The target is a DUF3592 domain-containing protein, or possibly one domain of it: MAGIFLVDSIRLWLHRRNRQKKLQLAQSWPVIAAEVNHWAVVQADEEANAFGVPFQIEAGFHFRLNGEYYGGYFRSVALAGGEAERLAKGTPIVNVRYNPANPDAVAVLAEDNTSSLPFKVFSS

The starting binder is a nanobody, numbered sequentially along its chain: QVQLQESGGGLVQAGGSLRLSCAGSGRTDILDYMAWFRQAPGKEREFVSSIVLFGDETVYRDSVKGRFTIARDNAANAVYLQMNSLKPEDTAVYYCAALDDEESQTYWGQGTQVTVSS

Backbone model:
Amino acid sequence: MAGIFLVDSIRLWLHRRNRQKKLQLAQSWPVIAAEVNHWAVVQADEEANAFGVPFQIEAGFHFRLNGEYYGGYFRSVALAGGEAERLAKGTPIVNVRYNPANPDAVAVLAEDNTSSLPFKVFSS
Amino acid sequence: QVQLQESGGGLVQAGGSLRLSCAGSGRTDILDYMAWFRQAPGKEREFVSSIVLFGDETVYRDSVKGRFTIARDNAANAVYLQMNSLKPEDTAVYYCAALDDEESQTYWGQGTQVTVSS
């Protein structure tokens, strides 16, 4: 029992550390405006639900560099539910950082997207 | 790392008004939402209202809609709950709460008593 909980805690800690390392590296990466080309409304977690914000948007994006397509995904923070309709009213753009040596490595930073989207995103 | 302190509770007659305040200190930059919850004696704590700190969207439980207003000041580390047309059933300890959504971490204040007499 105790060994299972320790392994799960280590896996969660490593995942968060690896994400933080990527986000630190991405601080030096160039930024491109990417087209948000699809999204879905999903359930947020129990903590967010308790705050009256039970929904989350998961979205995909793509961009082109020198004729090649690249893409990724991002998630919104938890939302009350009207924000997906606001997204659909335009041609949505998300600002994305990419590693110029390997553009399959992408990051979406919250600080890059304070005015591009009608909601806050998780940096990923 | 985040501390919340409520103020503004007290005793008021039915039909009256109170304004609760919640001051945040510490690493308040990690917070995504602030909210008010309340707990009457013998009952479970219940959601009252929340504000999304990005863009100031607000949410209310149905029983307080139109009577209560949540807002924040420009400093972004304080939240208010304006409570109008108070009823005896609004009597409770009111708690300020804040959520770091990324970490699923909720922070709670110590509570302030609101008592509405008939």

All structures here are predicted, and each reported effect rests on a computed interface score rather than a measurement.

What happens when the binder's CDR2 takes F54I and V59E? Computed binding goes down sharply, with no reliable pose. In the starting design, F54 lies against the target's T114, F119 and K120, and V59 against its G52. Isoleucine offers less surface than a ring and glutamate puts charge at a nonpolar contact, so either could be responsible. The starting design remains the parent, the best so far, on which each round builds.

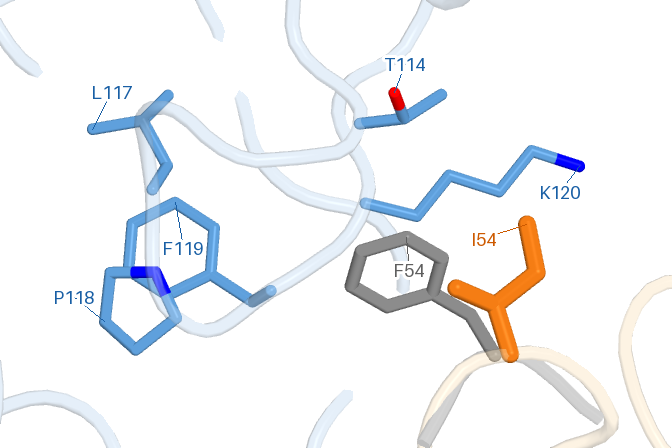
F54I laid onto the parent's pose near target T114, F119 and K120, with the old side chain gray, the new one orange and target residues blue. In every panel, a dashed line is a polar contact in that particular model; the description keeps to bonds found in a majority of the models.

How does the parent respond to E57A in CDR2 and D101E in CDR3? Predicted affinity rises. Binder E57 sat near the target's similarly charged E83, and alanine removes that charge without making a steady contact. D101 had the same problem with target D45. The longer E101 avoids it, keeps the hydrogen bond to the backbone of A78, adds one to Q56 and rests on V77 and A78. Less repulsion may explain the gain, and both changes enter the parent.

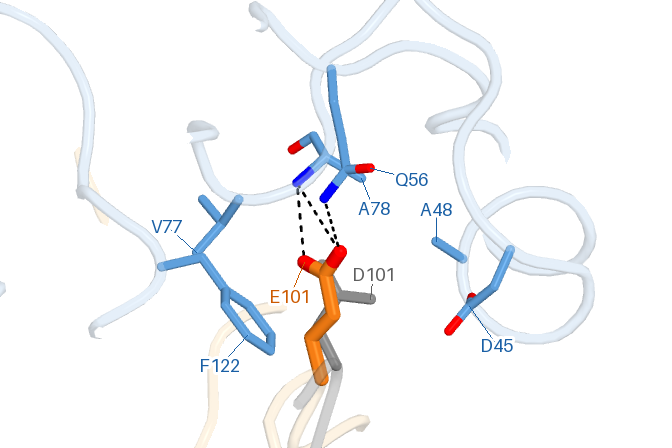
D101E with target D45, Q56, V77 and A78.

What about Y33G in CDR1 with E103K in CDR3? The pair is expected to hurt badly, and the model cannot place the binder with confidence. Binder Y33 covered the target's F51, V53 and A78, which glycine cannot do. E103 formed a salt bridge with target R16, which lysine would probably repel. Neither change is kept.

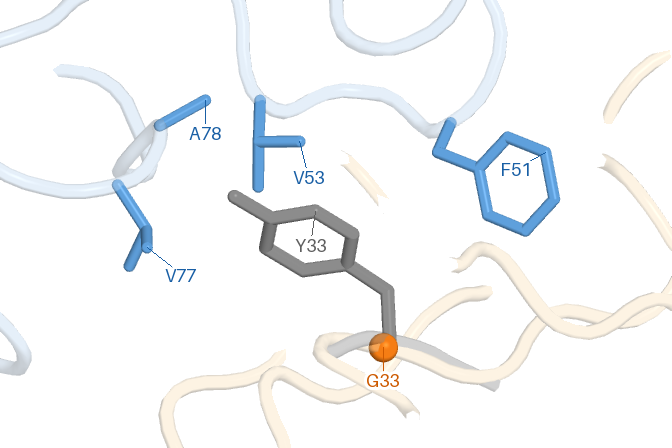
Y33G laid onto the parent's pose beside target F51, V53 and A78.

Where do G55N in CDR2 and S104R in CDR3 lead? Computed binding goes up. Binder G55 had no steady contact, and N55 only brushes target L79. S104 grazed R16 and D45, whereas R104 extends along the target's L12, H15, D45 and E47 and forms a salt bridge with D45, despite nearby positive R11. Arginine suits that acidic patch, though its share of the gain is unknown. Both changes are carried forward.

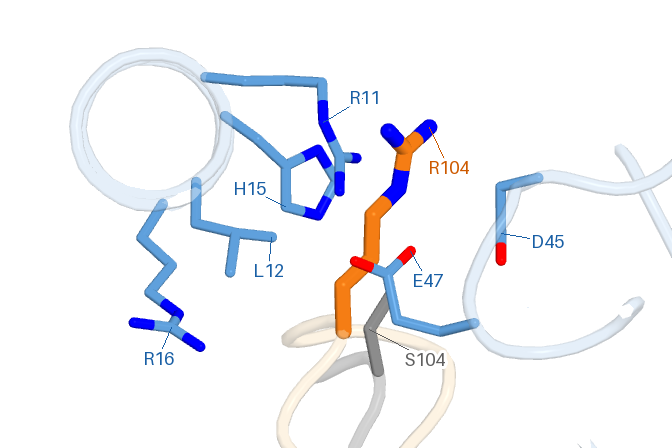
S104R among target R11, L12, H15, D45 and E47.

What follows from A35D in CDR1 and L99I in CDR3? Predicted affinity falls steeply, and no dependable pose emerges. Binder A35 and L99 both touch F51 on a target helix, and L99 also meets E47 and A48. Burying aspartate against an aromatic ring is probably costly, and isoleucine, branching nearer the backbone, may fit poorly. The parent stays.

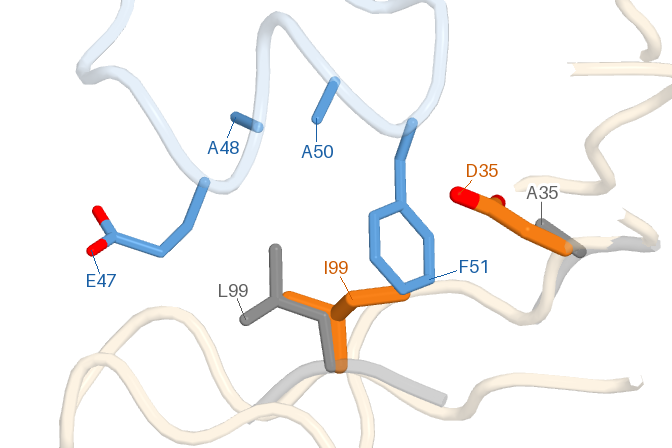
L99I and A35D laid onto the parent's pose around target E47, A48 and F51.

How does V52Y in CDR2 fare alongside E101D? Computed binding is about level. Binder Y52 keeps valine's contact with target V77 and adds a hydrogen bond to the backbone of K120. D101 gives up the bond to Q56 but gains one to the backbone of A78, and like E101 in this parent it sits near D45. The trades may cancel, and the parent is retained.

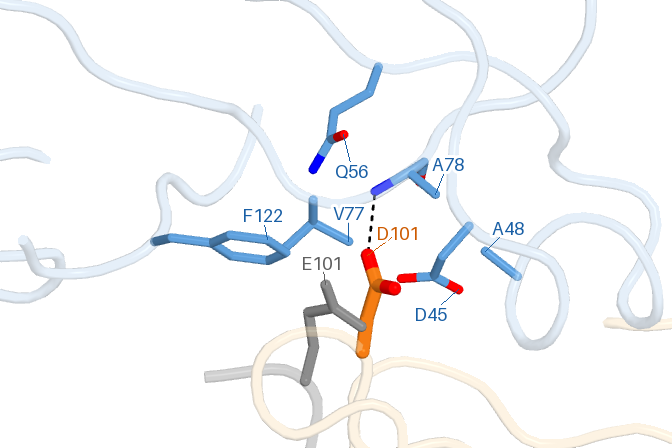
E101D with target D45, Q56, V77 and A78.

What do D32K in CDR1 and T106I in CDR3 do? The variant is far inferior by the score. Binder D32 formed a salt bridge with target K120 and touched F122, while K32 only rests on V77. I106 keeps threonine's contact with F51 and adds E47. The pose also shifts, and binder F54 leaves target F119. The charge reversal is a plausible cause, though not tested alone. Both are dropped.

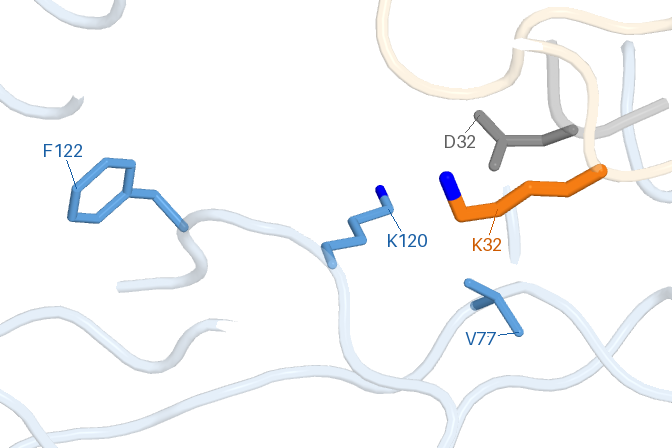
D32K near target V77, K120 and F122.

What comes of Y33H with the CDR3 change E102Q? This design is superior by the score. Binder H33 still presents a ring to target F51 and V53, and regains a contact with A78 that the parent had lost. Q102 gives up the salt bridge with R19 but stays against R19 and F122, still bonded to the backbone of S123. Elsewhere, binder N55 now hydrogen bonds to target E83, V59 reaches A80, and E101 no longer crowds D45. The benefit may lie in this wider adjustment. This becomes the parent.

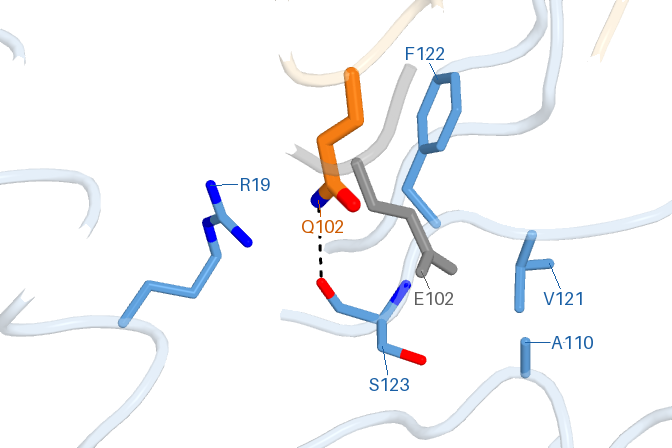
E102Q beside target R19, F122 and S123.

What is the effect of L99M and R104S together? Predicted affinity holds roughly steady. Binder M99 keeps leucine's contacts with target E47 and F51 but not A48. S104 surrenders arginine's salt bridges with D45 and E47 and merely skims R16. Either those bridges matter less than they appear to, or gains such as binder H33 bonding to the backbone of target A78 compensate. The parent is unchanged.

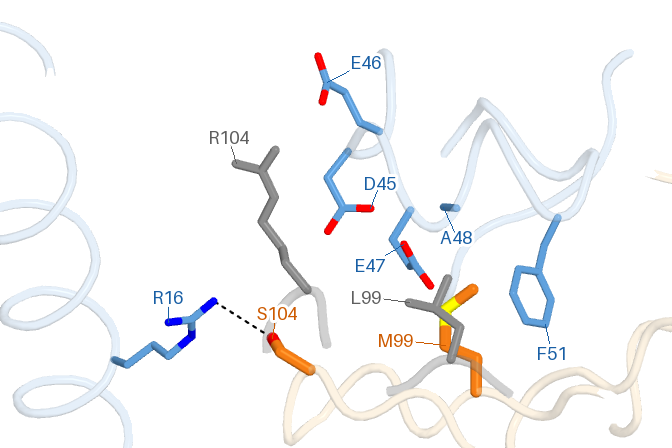
L99M and R104S with target R16, D45, E47, A48 and F51.

How do D32E and L99V play out? Computed binding goes down a long way, leaving no trustworthy pose. Glutamate keeps the charge that binder D32 offers target K120, but with a longer reach. Valine is shorter than L99 and, like isoleucine, branches early, which may spoil the fit against E47, A48 and F51. Neither is adopted.

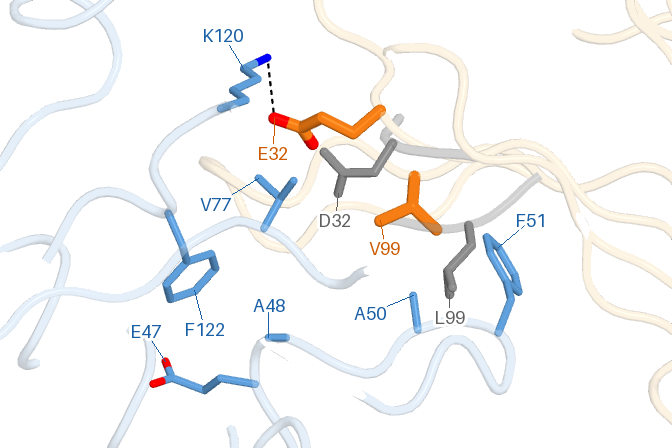
L99V and D32E near target E47, F51, V77 and K120.

And D32L paired with V59L? These are expected to hurt greatly, and the binder's placement becomes uncertain. Leucine cannot reproduce binder D32's salt bridge with target K120. V59 fits against the small target residues G52 and A80, where a longer side chain may lack room. The parent stands.

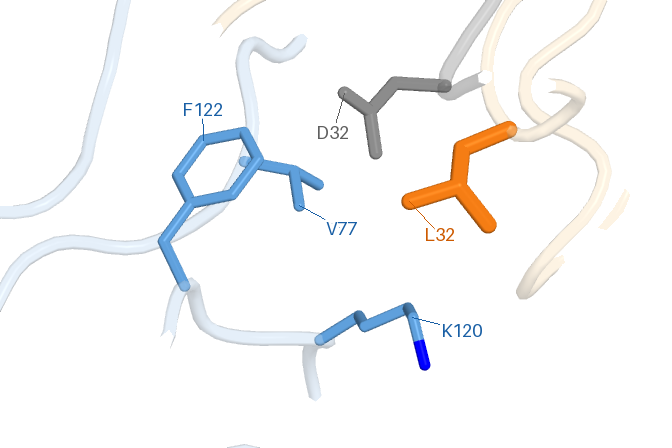
D32L with target V77, K120 and F122.

What results from E101L and Q102E in CDR3? Predicted affinity falls. Binder L101 still touches target V77, A78 and F122 but loses A48 and the hydrogen bond to the backbone of A78. E102 recovers the salt bridge with R19 while losing the bond to the backbone of S123. Those backbone bonds may be worth more than the added charge pair. Both changes are set aside.

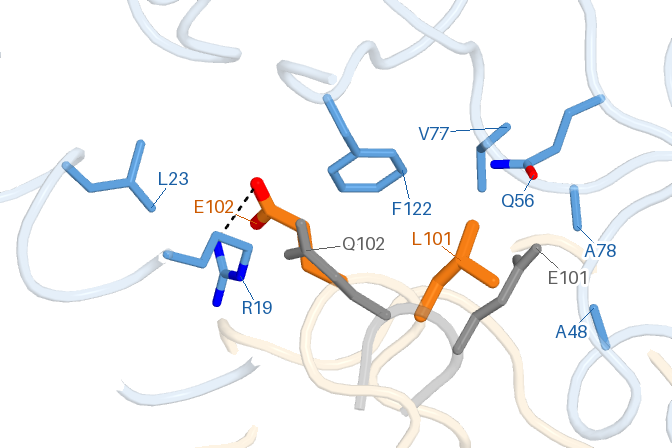
E101L and Q102E with target R19, A48, A78 and F122.

How does CDR2 take S50T and F54L? The result is inferior by the score. Binder T50 preserves serine's hydrogen bond to the backbone of target F51 and adds some packing there. F54 spanned the target's V77, L79, F119 and K120, but L54 reaches only F119. With round one, this suggests that an aliphatic side chain cannot replace the broad ring. The parent is kept.

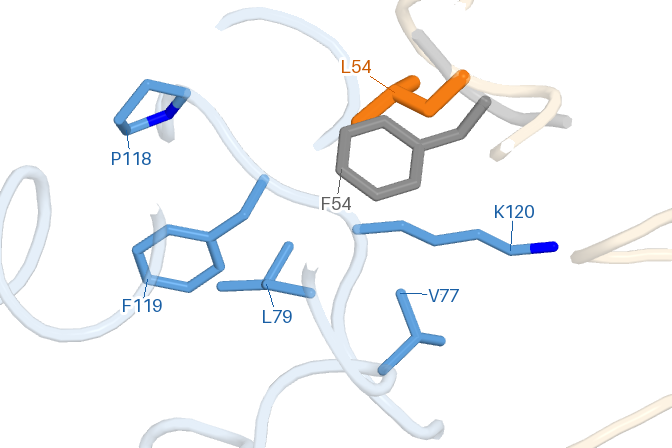
F54L against target V77, L79, F119 and K120.

What if V59L comes with D32W? Computed binding goes down heavily, without a credible pose. Tryptophan puts a bulky neutral ring where binder D32 paired with target K120, and L59 again adds length opposite G52 and A80. Both failing leucine variants also alter position 32, so the blame cannot be divided. Nothing is carried forward.

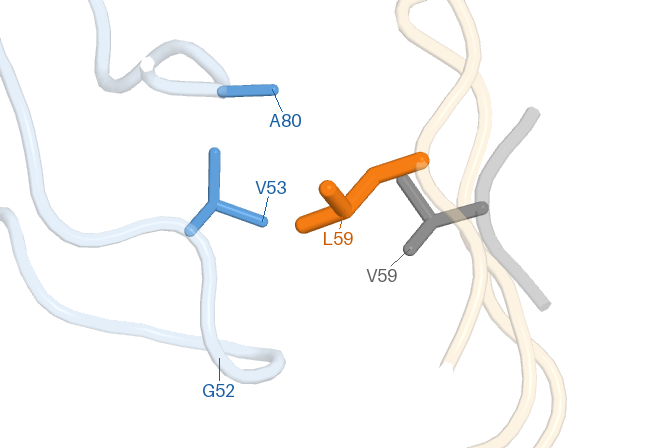
V59L beside target G52, V53 and A80.

Where does Q102E land when combined with V52T? Predicted affinity falls. Binder V52 only grazes target V53, A78 and A80, and T52 is similarly peripheral. E102 forms the R19 salt bridge but loses glutamine's packing on R19 and F122 and its bond to the backbone of S123. Glutamate here has now accompanied a decline with different partners, which points toward a preference for the amide. The parent remains.

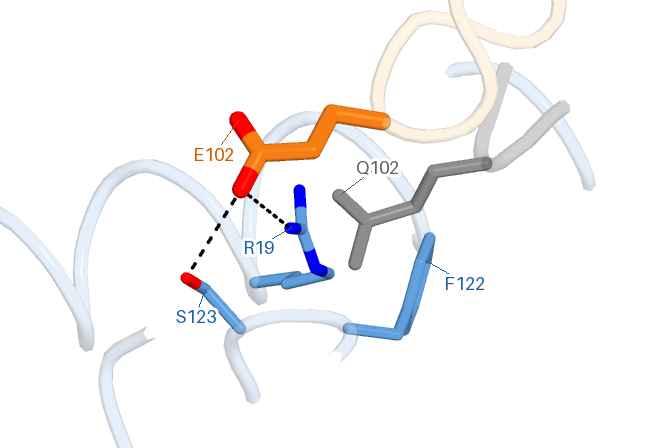
Q102E with target R19, F122 and S123.

What do E101D and Q102M bring? They are expected to hurt. Binder D101 keeps the bond to the backbone of target A78, but loses packing on A48, V77 and A78 and sits near negative D45. M102 lies against R19, F122 and S123 without glutamine's hydrogen bond. Either loss could matter, and the parent is left as it is.

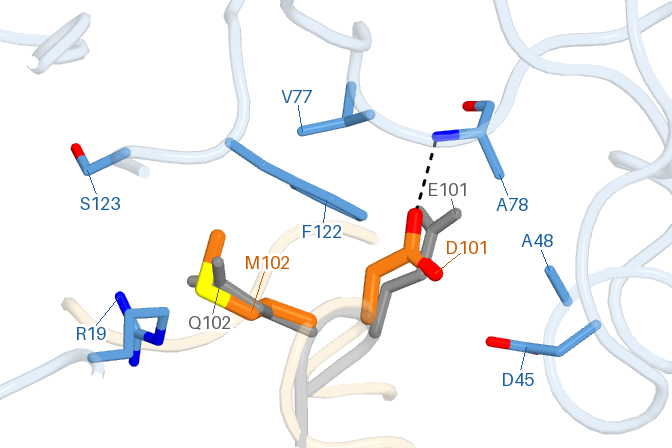
E101D and Q102M among target R19, D45, A78, F122 and S123.

How do A57S in CDR2 and A97S in CDR3 compare with the parent? Computed binding is essentially unchanged. Binder A57 had little contact, and S57 gains a hydrogen bond to target E83. A97 rested on target F51, which S97 hardly reaches. A polar gain may offset a packing loss, and the parent stays.

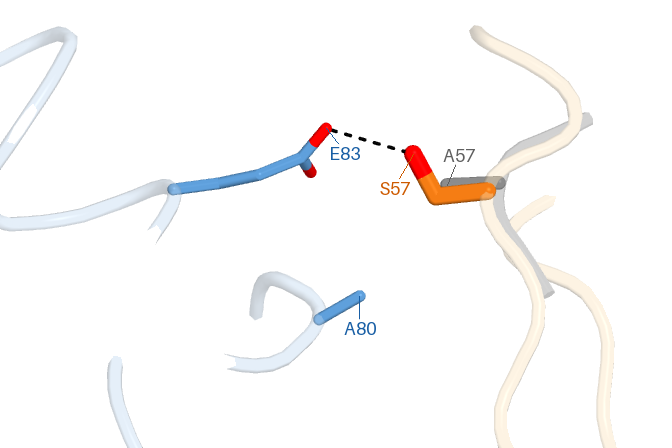
A57S near target A80 and E83.

The best design overall comes from round eight and carries Y33H, G55N, E57A, D101E, E102Q and S104R. It is far superior to the start by the score, with a confidently predicted interface: QVQLQESGGGLVQAGGSLRLSCAGSGRTDILDHMAWFRQAPGKEREFVSSIVLFNDATVYRDSVKGRFTIARDNAANAVYLQMNSLKPEDTAVYYCAALDEQERQTYWGQGTQVTVSS

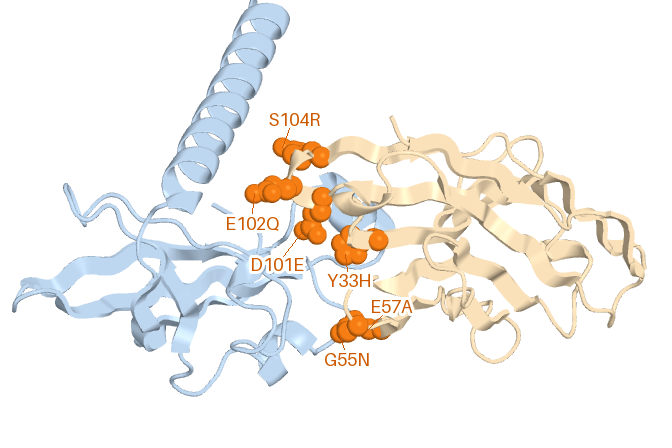
The whole final complex, with the target pale blue, the binder pale orange and side chains that differ from the start as orange spheres.

Because changes came in pairs, what this target wants is inferred position by position. The predictions favor enclosing target F51 with binder H33, A35, F37, F47, A97, L99 and T106, while S50 bonds to its backbone. That means a ring at 33, a small uncharged residue at 35, and leucine or perhaps methionine at 99. They also favor phenylalanine at 54 across the target's loops, compact valine at 59, and aspartate at 32 facing target K120.

In CDR3, the predictions favor glutamate at 101 and glutamine at 102, which combine packing with hydrogen bonds to the target backbone, and an acid at 103 for target R16 and R19. Arginine at 104 complements target D45 and E47 but may be dispensable. Near target E83, neutral residues at binder 55 and 57 do well.

The predictions argue against replacing binder D32, F54 or V59, stripping the ring from 33, branching early at 99, burying charge against target F51, and placing like charges face to face. A salt bridge gained at the cost of packing or a backbone hydrogen bond is not expected to help.